# Fitting a minibinder to the loops of a DUF4238 protein

The surface covered by this 65-residue minibinder consisted mostly of two stretches of loop on its target, a DUF4238 domain-containing protein from Gammaproteobacteria. The loops offered hydrophobic side chains and exposed backbone, with a few polar residues from helices alongside.

Target sequence: MSFEPTSDNNYYMLTKKQHFHLKAILKRFTSNNLLQVNFKGAETKSFGVKGKCFLGNRAWSQECESLVSHPIEEKFLTEVKRIESGNSISDHEAISHYHLLWYLRWQYSINEAEDSQLFNNVPCVTLDKNTEELIESLGKVPVRSGGKIAGRFTATQEIKKLLTDNKDLYSGYQWQVLESNGEKFISADCNGNSMGMAISPKYYLRAVKNIEEEHRVINNAEVHEINRKSIEIAQNFYFGCNES

Starting binder sequence: MTKEEVERILNDIEDASDAAYEDPSLFRHFQDVVNAGHEEAKDDPDTQMRIFLLLQILVSRLLSR

The two are predicted to dock like this:
């Protein structure tokens, strides 16, 4: 299928561990380089940020990693760092963009995109694997013998289209910062239909239409209710600090 | 195949690619032109290879917009 490994040497340095949720955010939930993962209906385990549950298995192409995700993630992390420093959010669209990217990457990390048959009459001529990986490393799409492209390139195209087509989902919303006064936030593996996102054990972002306070310190009961909703939203797992 | 037939096939593909670059709704037309070129050249391995190599450039350009 389209979940395929790189060549053994990975000469062109393709991303092998594709985080569907930003590694920098996962790291904020670590204690001694570990975070607690609760698999719904099953066990709780500790993992580092490179645990397999956090990764897509080459579910999208290098273009998506390098040219689509990276700029969105950089702008988002700038806002996360502003919040952590006691500053207001300066770019709400950056948060909305990342919120949608997280959803889309999660979807393709669990739902493998199928290979696309672009042409019917392409002969049995193959690029070798190193040549395909060079083309991908440049953010491009190799065409294979038989006229197909691998599903990860289709996934990248669909993510790009959906990021553009769904910007209006956040129209009229601004992101409110909710700060814990004691208890720690946990995070779902995906945001589902939620207009919220835990960015650390201390901070939760919520999209609201009529923002009266950009930053609120909330009590433990409010944190518990947000965490309860995150557990309900989680599909496969939720995660948090080991000391939660 | 004659030199003229091969040149026409390759030109038709490049023209369809340029059209699809300017108007993404024409990607289906580009696919049709490529398929027609491959079918016309089905017994000409050298032309098949030239089309294949050209696709590595053209498809990437169209999909990476």
């Amino acid at each position: 299928m389209s979940f395929e490994p790189t060549s053994d040497n990975n000469y062109y340095m393709l991303t092998k561990k594709q985080h569907f949720h930003l590694k920098a955010i996962l790291k904020r939930f670590t204690s001694n380089n570990l975070l607690q993962v609760n698999f719904k209906g099953a066990e709780t385990k500790s993992f580092g940020v490179k645990g397999k549950c956090f990764l897509g298995n080459r579910a999208w192409s290098q273009e998506c990693e390098s040219l689509v995700s990276h700029p969105i993630e950089e702008k988002f992390l700038t806002e996360v760092k502003r919040i952590e420093s006691g500053n207001s959010i300066s770019d709400h669209e950056a948060i909305s963009h990342y919120h949608l990217l997280w959803y889309l990457r999660w979807q393709y990390s669990i739902n493998e995109a199928e290979d696309s048959q672009l042409f019917n009459n392409v002969p049995c001529v193959t690029l070798d694997k190193n040549t395909e990986e060079l083309i991908e490393s440049l953010g491009k799409v190799p065409v294979r013998s038989g006229g197909k492209i691998a599903g990860r390139f289709t996934a990248t195209q669909e993510i790009k289209k959906l990021l553009t087509d769904n910007k209006d989902l956040y129209s009229g919303y601004q992101w409110q910062v909710l700060e814990s006064n004691g208890e720690k936030f946990i995070s779902a593996d995906c945001n589902g239909n939620s207009m919220g996102m835990a960015i650390s054990p201390k901070y939760y972002l919520r999209a609201v239409k009529n923002i009266e306070e950009e930053h609120r310190v909330i009590n433990n009961a409010e944190v518990h209710e947000i965490n309860r909703k995150s557990i309900e939203i989680a599909q496969n797992f939720y995660f948090g600090c080991n000391e939660s | 195949m004659t030199k003229e037939e091969v040149e026409r096939i390759l030109n038709d593909i490049e023209d369809a690619s340029d059209a699809a670059y300017e108007d993404p709704s024409l990607f289906r037309h580009f696919q049709d032109v490529v398929n027609a070129g491959h079918e016309e050249a089905k017994d000409d391995p050298d032309t098949q290879m030239r089309i294949f190599l050209l696709l590595q450039i053209l498809v990437s350009r169209l999909l990476s917009r």

At the start, the binder's second helix lay along the target loop from L118 to V122. Its third helix shared that loop and reached across to the target's K140, V141 and V143. Each trial mutated the best design so far. Nothing was measured in a lab: all structures and outcomes were computed.

## The tail and the two contact helices

Trial 1 made S64T in the binder's tail, and the call was that predicted binding went up. Serine had only grazed the target's E63, G139 and K160, whereas threonine rested against E63. Its extra methyl group may have improved the fit while keeping a hydroxyl in polar surroundings. S64T was carried forward.

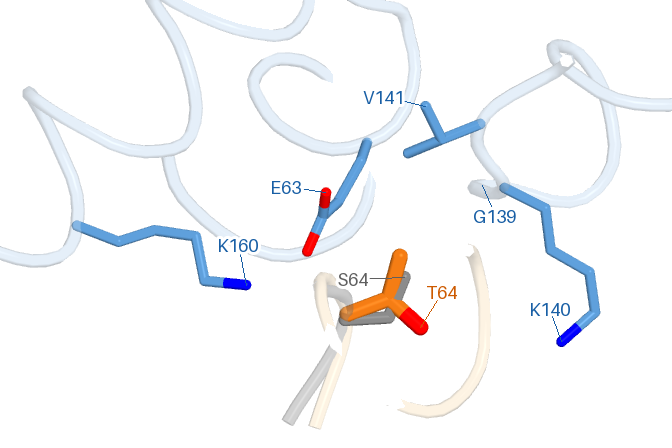
S64T near target E63, G139 and K160, with the old side chain gray, the new one orange and target residues blue. Each close-up shows one of several predicted models, with close polar atoms joined by dashes; the discussion ignores those that don't recur across predictions.

Trial 2 paired N35L in helix 2 with F52V in helix 3. According to the prediction, the variant bound far worse than the best design so far. N35 had hydrogen-bonded with the target's N120 and N121, while F52 lay against its V122, V125, L127, V143 and R144. The variant could not be placed reliably and was dropped. Losing the amide, the large ring or both could have been responsible.

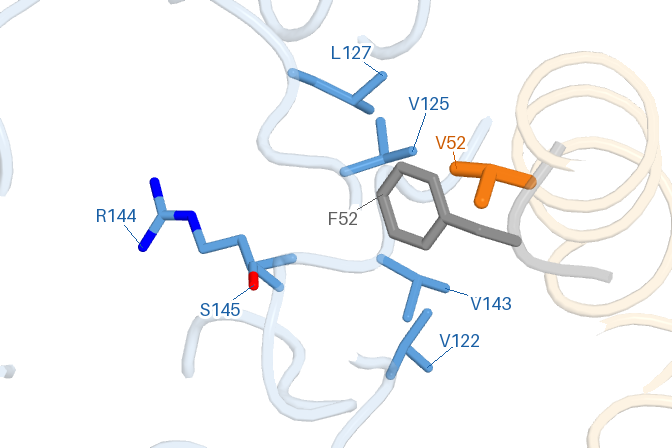
F52V among target V122, V125, L127 and V143.

Introduced in trial 3, E39D in helix 2 and Q56M in helix 3 gave a badly compromised predicted affinity, and neither was kept. Position 39 lost a faint contact with the target's N121. Methionine touched the target's L127, P142 and V143 but could not replace glutamine's hydrogen bond to the V143 backbone. That bond was a plausible cause, though the mutations were not separated.

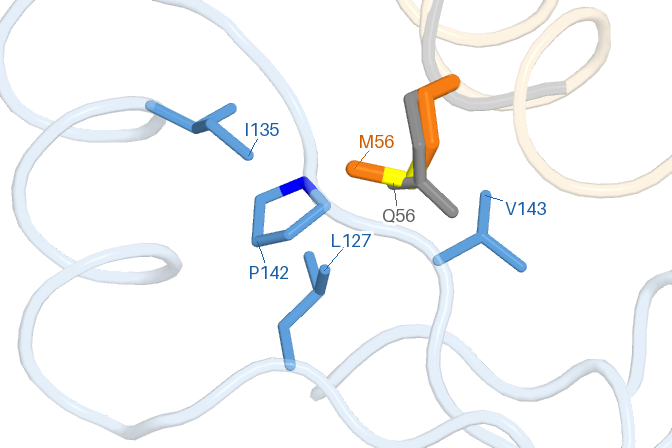
Q56M beside target L127, P142 and V143.

For Q56R, tried alone in trial 4, the computed strength of binding shrank sharply. No dependable arrangement of the complex emerged. Arginine can donate hydrogen bonds, but it is longer than glutamine and charged, which may have suited the space beside the target's V143 poorly. Q56 stayed.

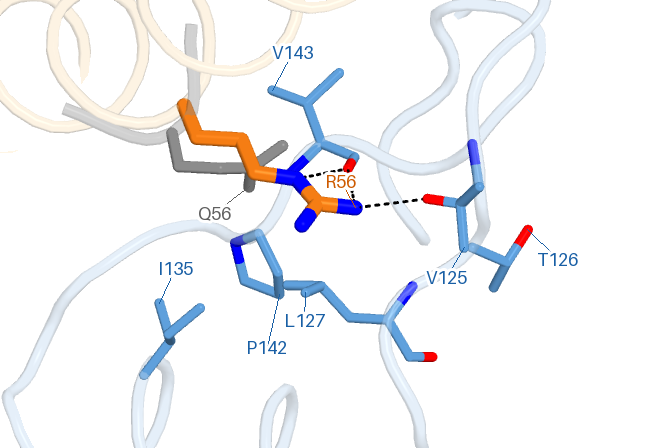
Q56R near target L127, I135, P142 and V143.

## Around the target's F119, and out on helix 1

Trial 5 made V59L in helix 3, which lost on predicted affinity against the best design so far. Leucine retained valine's contacts with the target's F119 and V143 and added L118, so the contacts did not explain the loss. Perhaps the more compact valine, which was retained, fitted with less strain.

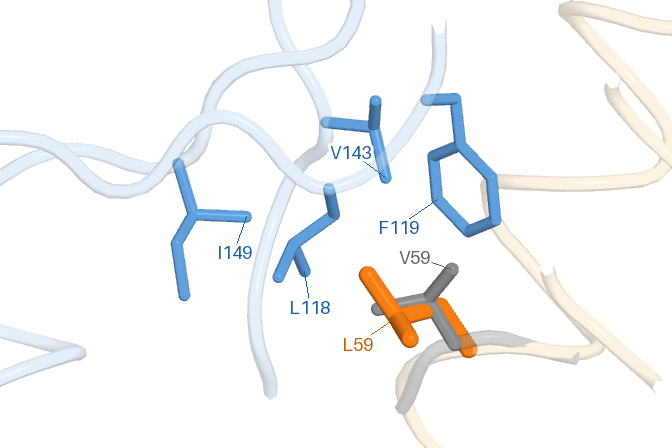
V59L with target L118, F119 and V143.

The Q31Y mutant of trial 6 was expected to bind far less avidly than the best design so far. From helix 2, Q31 had leaned on the target's F119 and hydrogen-bonded to the backbone of its L118. With tyrosine, the binder's placement became uncertain, possibly because a rigid ring could not reproduce that geometry. The mutation was discarded.

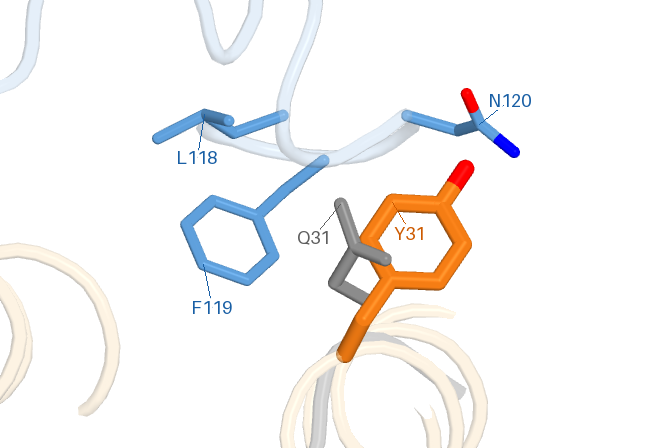
Q31Y beside target L118, F119 and N120.

The call for trial 7, D15Q in helix 1, was that modelled binding rose. Neither residue made steady contact with the target, so the interface offered no explanation. Glutamine removes a negative charge and generally suits helices better than aspartate, either of which might have helped indirectly. D15Q joined S64T.

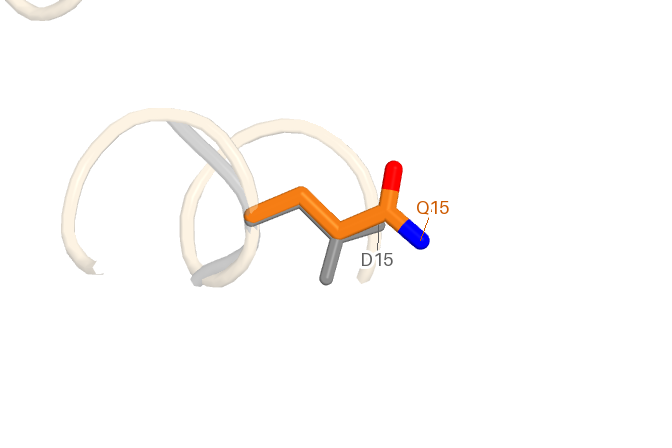
D15Q, with no target residue close enough to be drawn.

Trial 8 made Q31S, predicted to bind worse than the best design so far. Serine preserved both the hydrogen bond to the target's L118 backbone and the contact with F119. The binder's N35 even gained bonds to the target's N121, and F52 reached its V143. These contacts left the decline unexplained, although the longer glutamine may have covered F119 better. Q31 was kept.

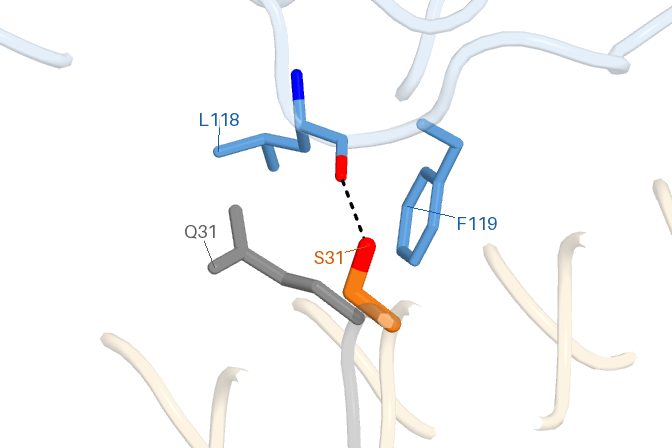
Q31S beside target L118 and F119.

## The polar edge and the hydrophobic patch

In trial 9, the tail mutations T64R and R65Q together compromised the computed affinity and were set aside. Position 64 gave up its contact with the target's E63 and bonded through its backbone to K160, while position 65 lost a glancing contact with that lysine. The binder's L63 also lost its backbone hydrogen bonds to the target's Q157 and K160, suggesting that the end of helix 3 was less well anchored.

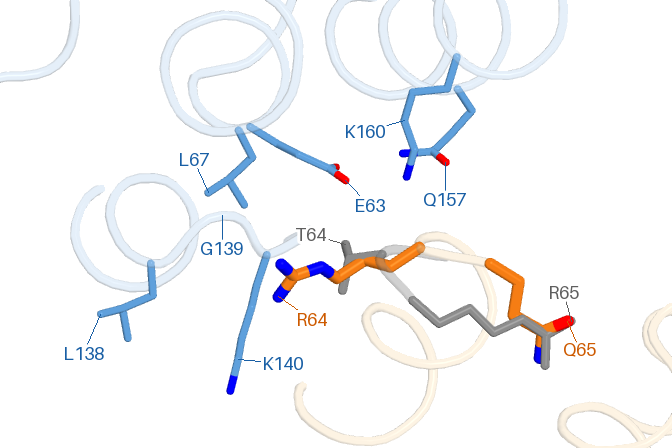
T64R and R65Q near target E63, Q157 and K160.

With F52R in trial 10, predicted binding weakened. Phenylalanine had nestled against the target's V122, P123 and L127, whereas arginine met P123 and C124. Elsewhere, the binder's V59 gained the target's L118, but H38, Q48 and M49 lost contacts with its N121, P123 and V125, respectively. A charge in this hydrophobic patch probably unsettled the fit along the loop, and F52 remained.

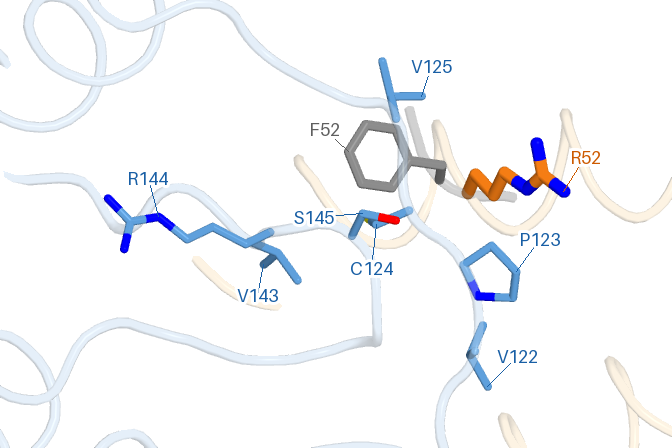
F52R among target V122, P123, C124 and V125.

Trial 11 combined V34K in helix 2 with F52W and lost heavily to the best design so far on modelled affinity. V34 had touched the target's F119, and F52 the patch around its V122. The variant yielded no trustworthy complex and was dropped. A charged lysine beside F119, an oversized ring in the patch or both may have interfered.

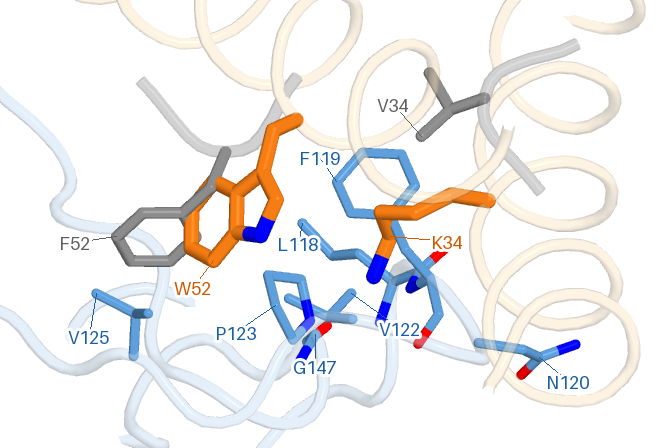
F52W and V34K laid onto the earlier design's pose, near target F119, V122 and P123.

The N35L and F52T double mutant of trial 12 was expected to bind much less avidly than the best design so far. Its position on the target was unresolved. Leucine cannot make asparagine's side-chain bond to the target's N120 backbone, and threonine offers much less hydrophobic surface than phenylalanine. Either loss could have mattered, and neither mutation was kept.

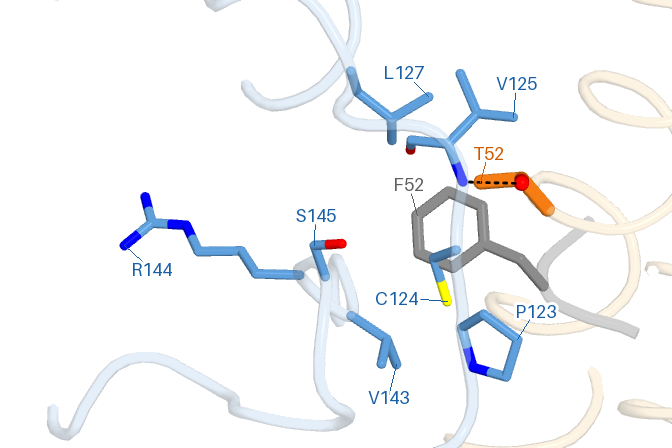
F52T near target P123, V125, L127 and V143.

For trial 13, T64L, the call was that predicted binding went down. Leucine still touched the target's E63 and added K140, but a backbone hydrogen bond to the target's K160 moved from binder position 63 to 64. The same swap had appeared in trial 9, hinting that longer side chains here shifted the tail unfavorably. T64 stayed.

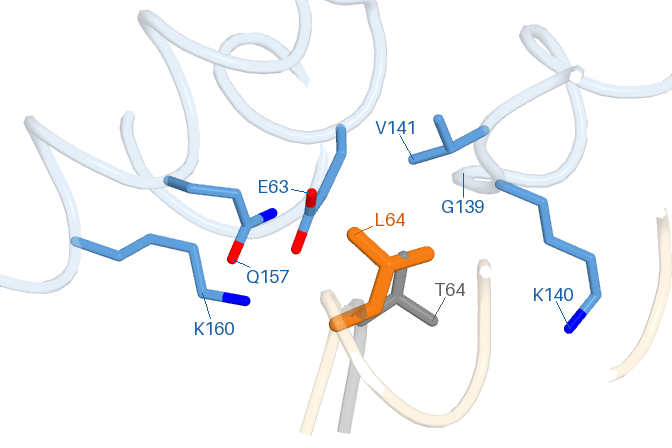
T64L with target E63, K140 and K160.

## Along the target loop from L118 to L127

Trial 14 joined Q31V to F52Y. According to the prediction, this variant bound far worse than the best design so far, and its contacts were too uncertain to read. Valine lacks the amide that had bonded to the target's L118 backbone, while tyrosine would bring a hydroxyl toward the patch around its V122 and L127. The pair was rejected, with each mutation's share unknown.

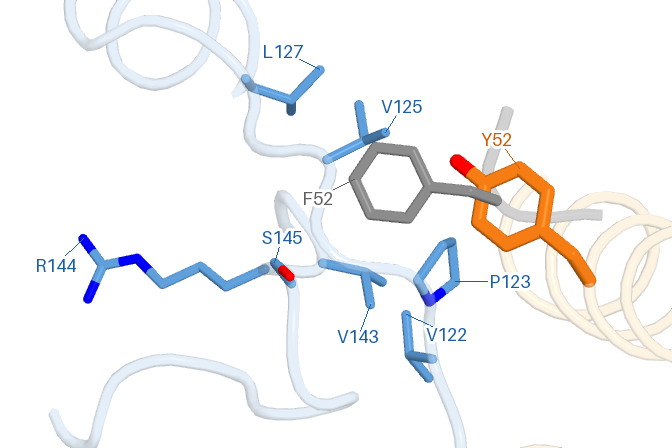
F52Y laid onto the earlier design's pose, among target V122, P123 and L127.

Introduced together in trial 15, E14I in helix 1 and H38F in helix 2 improved the predicted affinity. Position 14 had no lasting target contact before or after. H38 had touched the target's N121 and V122, whereas phenylalanine lay against V122 and P123, both natural partners for a nonpolar ring. The binder's F52 gained the target's C124 and V143, while M49 lost its contact with V125. H38F offered the more direct explanation, but an effect of E14I could not be excluded. Both were carried forward.

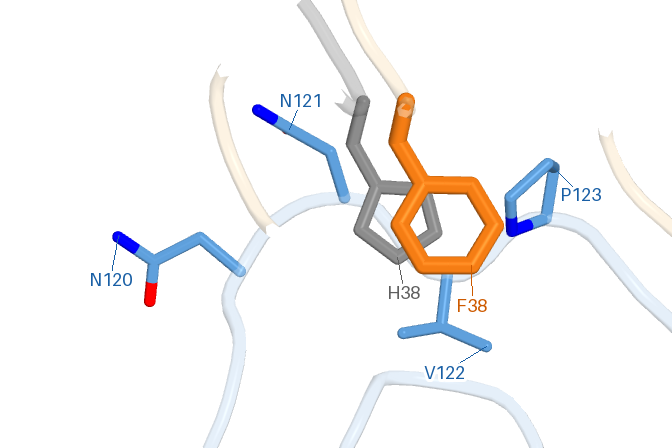
H38F beside target N121, V122 and P123.

For F52W, tried alone in trial 16, the computed strength of binding shrank. Tryptophan kept contact with the target's V122, C124 and L127 and added V125, but let go of V143 and R144. The binder's Q56 also lost touch with the target's L127. The larger ring seemed less able to bridge the two loops, and phenylalanine was retained.

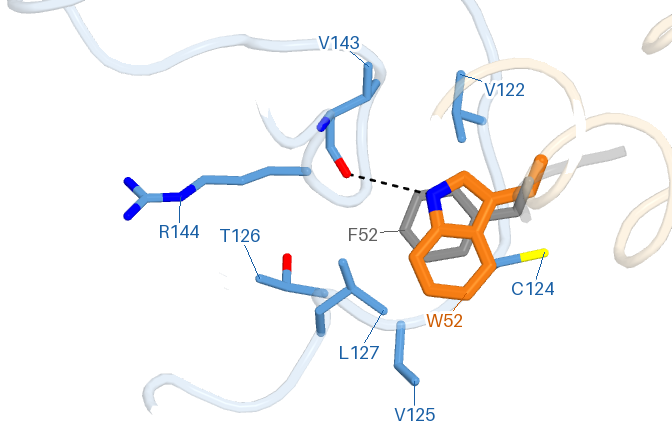
F52W among target V122, C124, V125, L127 and V143.

## The whole interface

The best design overall carried E14I, D15Q, H38F and S64T. It was predicted to bind far better than the start, with a confidently modelled interface.

Final binder sequence: MTKEEVERILNDIIQASDAAYEDPSLFRHFQDVVNAGFEEAKDDPDTQMRIFLLLQILVSRLLTR

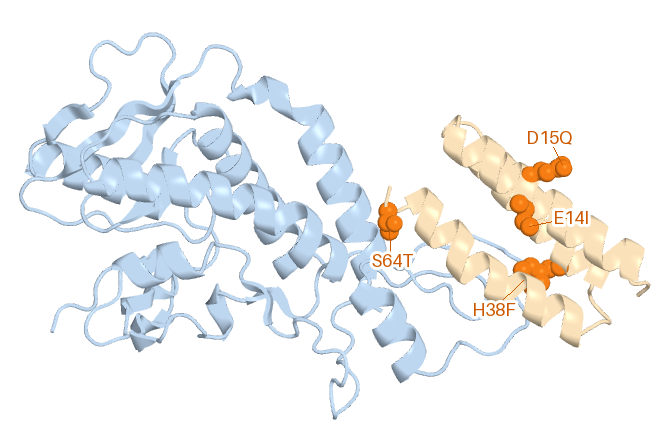
The final complex, with the target pale blue, the binder pale orange and side chains that differ from the start as orange spheres.

The predictions favored a binder that covered the target's hydrophobic loop residues while hydrogen-bonding to the backbone between them. Binder residues F30, V34, L55 and V59 gathered around the target's F119, with valine preferred to leucine at 59. F52 bridged the two loops, and every variant that replaced it fared worse. A nonpolar ring at 38 appeared to suit the target's V122 and P123, although it was only tested alongside E14I.

The polar side chains of the binder's Q31, N35, Q56 and S60 reached the target backbone at L118, N120, V143 and V141, respectively. At the edge, the predictions favored threonine at 64, with the backbone of L63 bonded to the target's Q157 and K160. Away from the interface, they preferred glutamine to aspartate at 15. They argued against replacing the backbone-binding amides, putting charges into hydrophobic contacts, or enlarging F52, V59 or T64.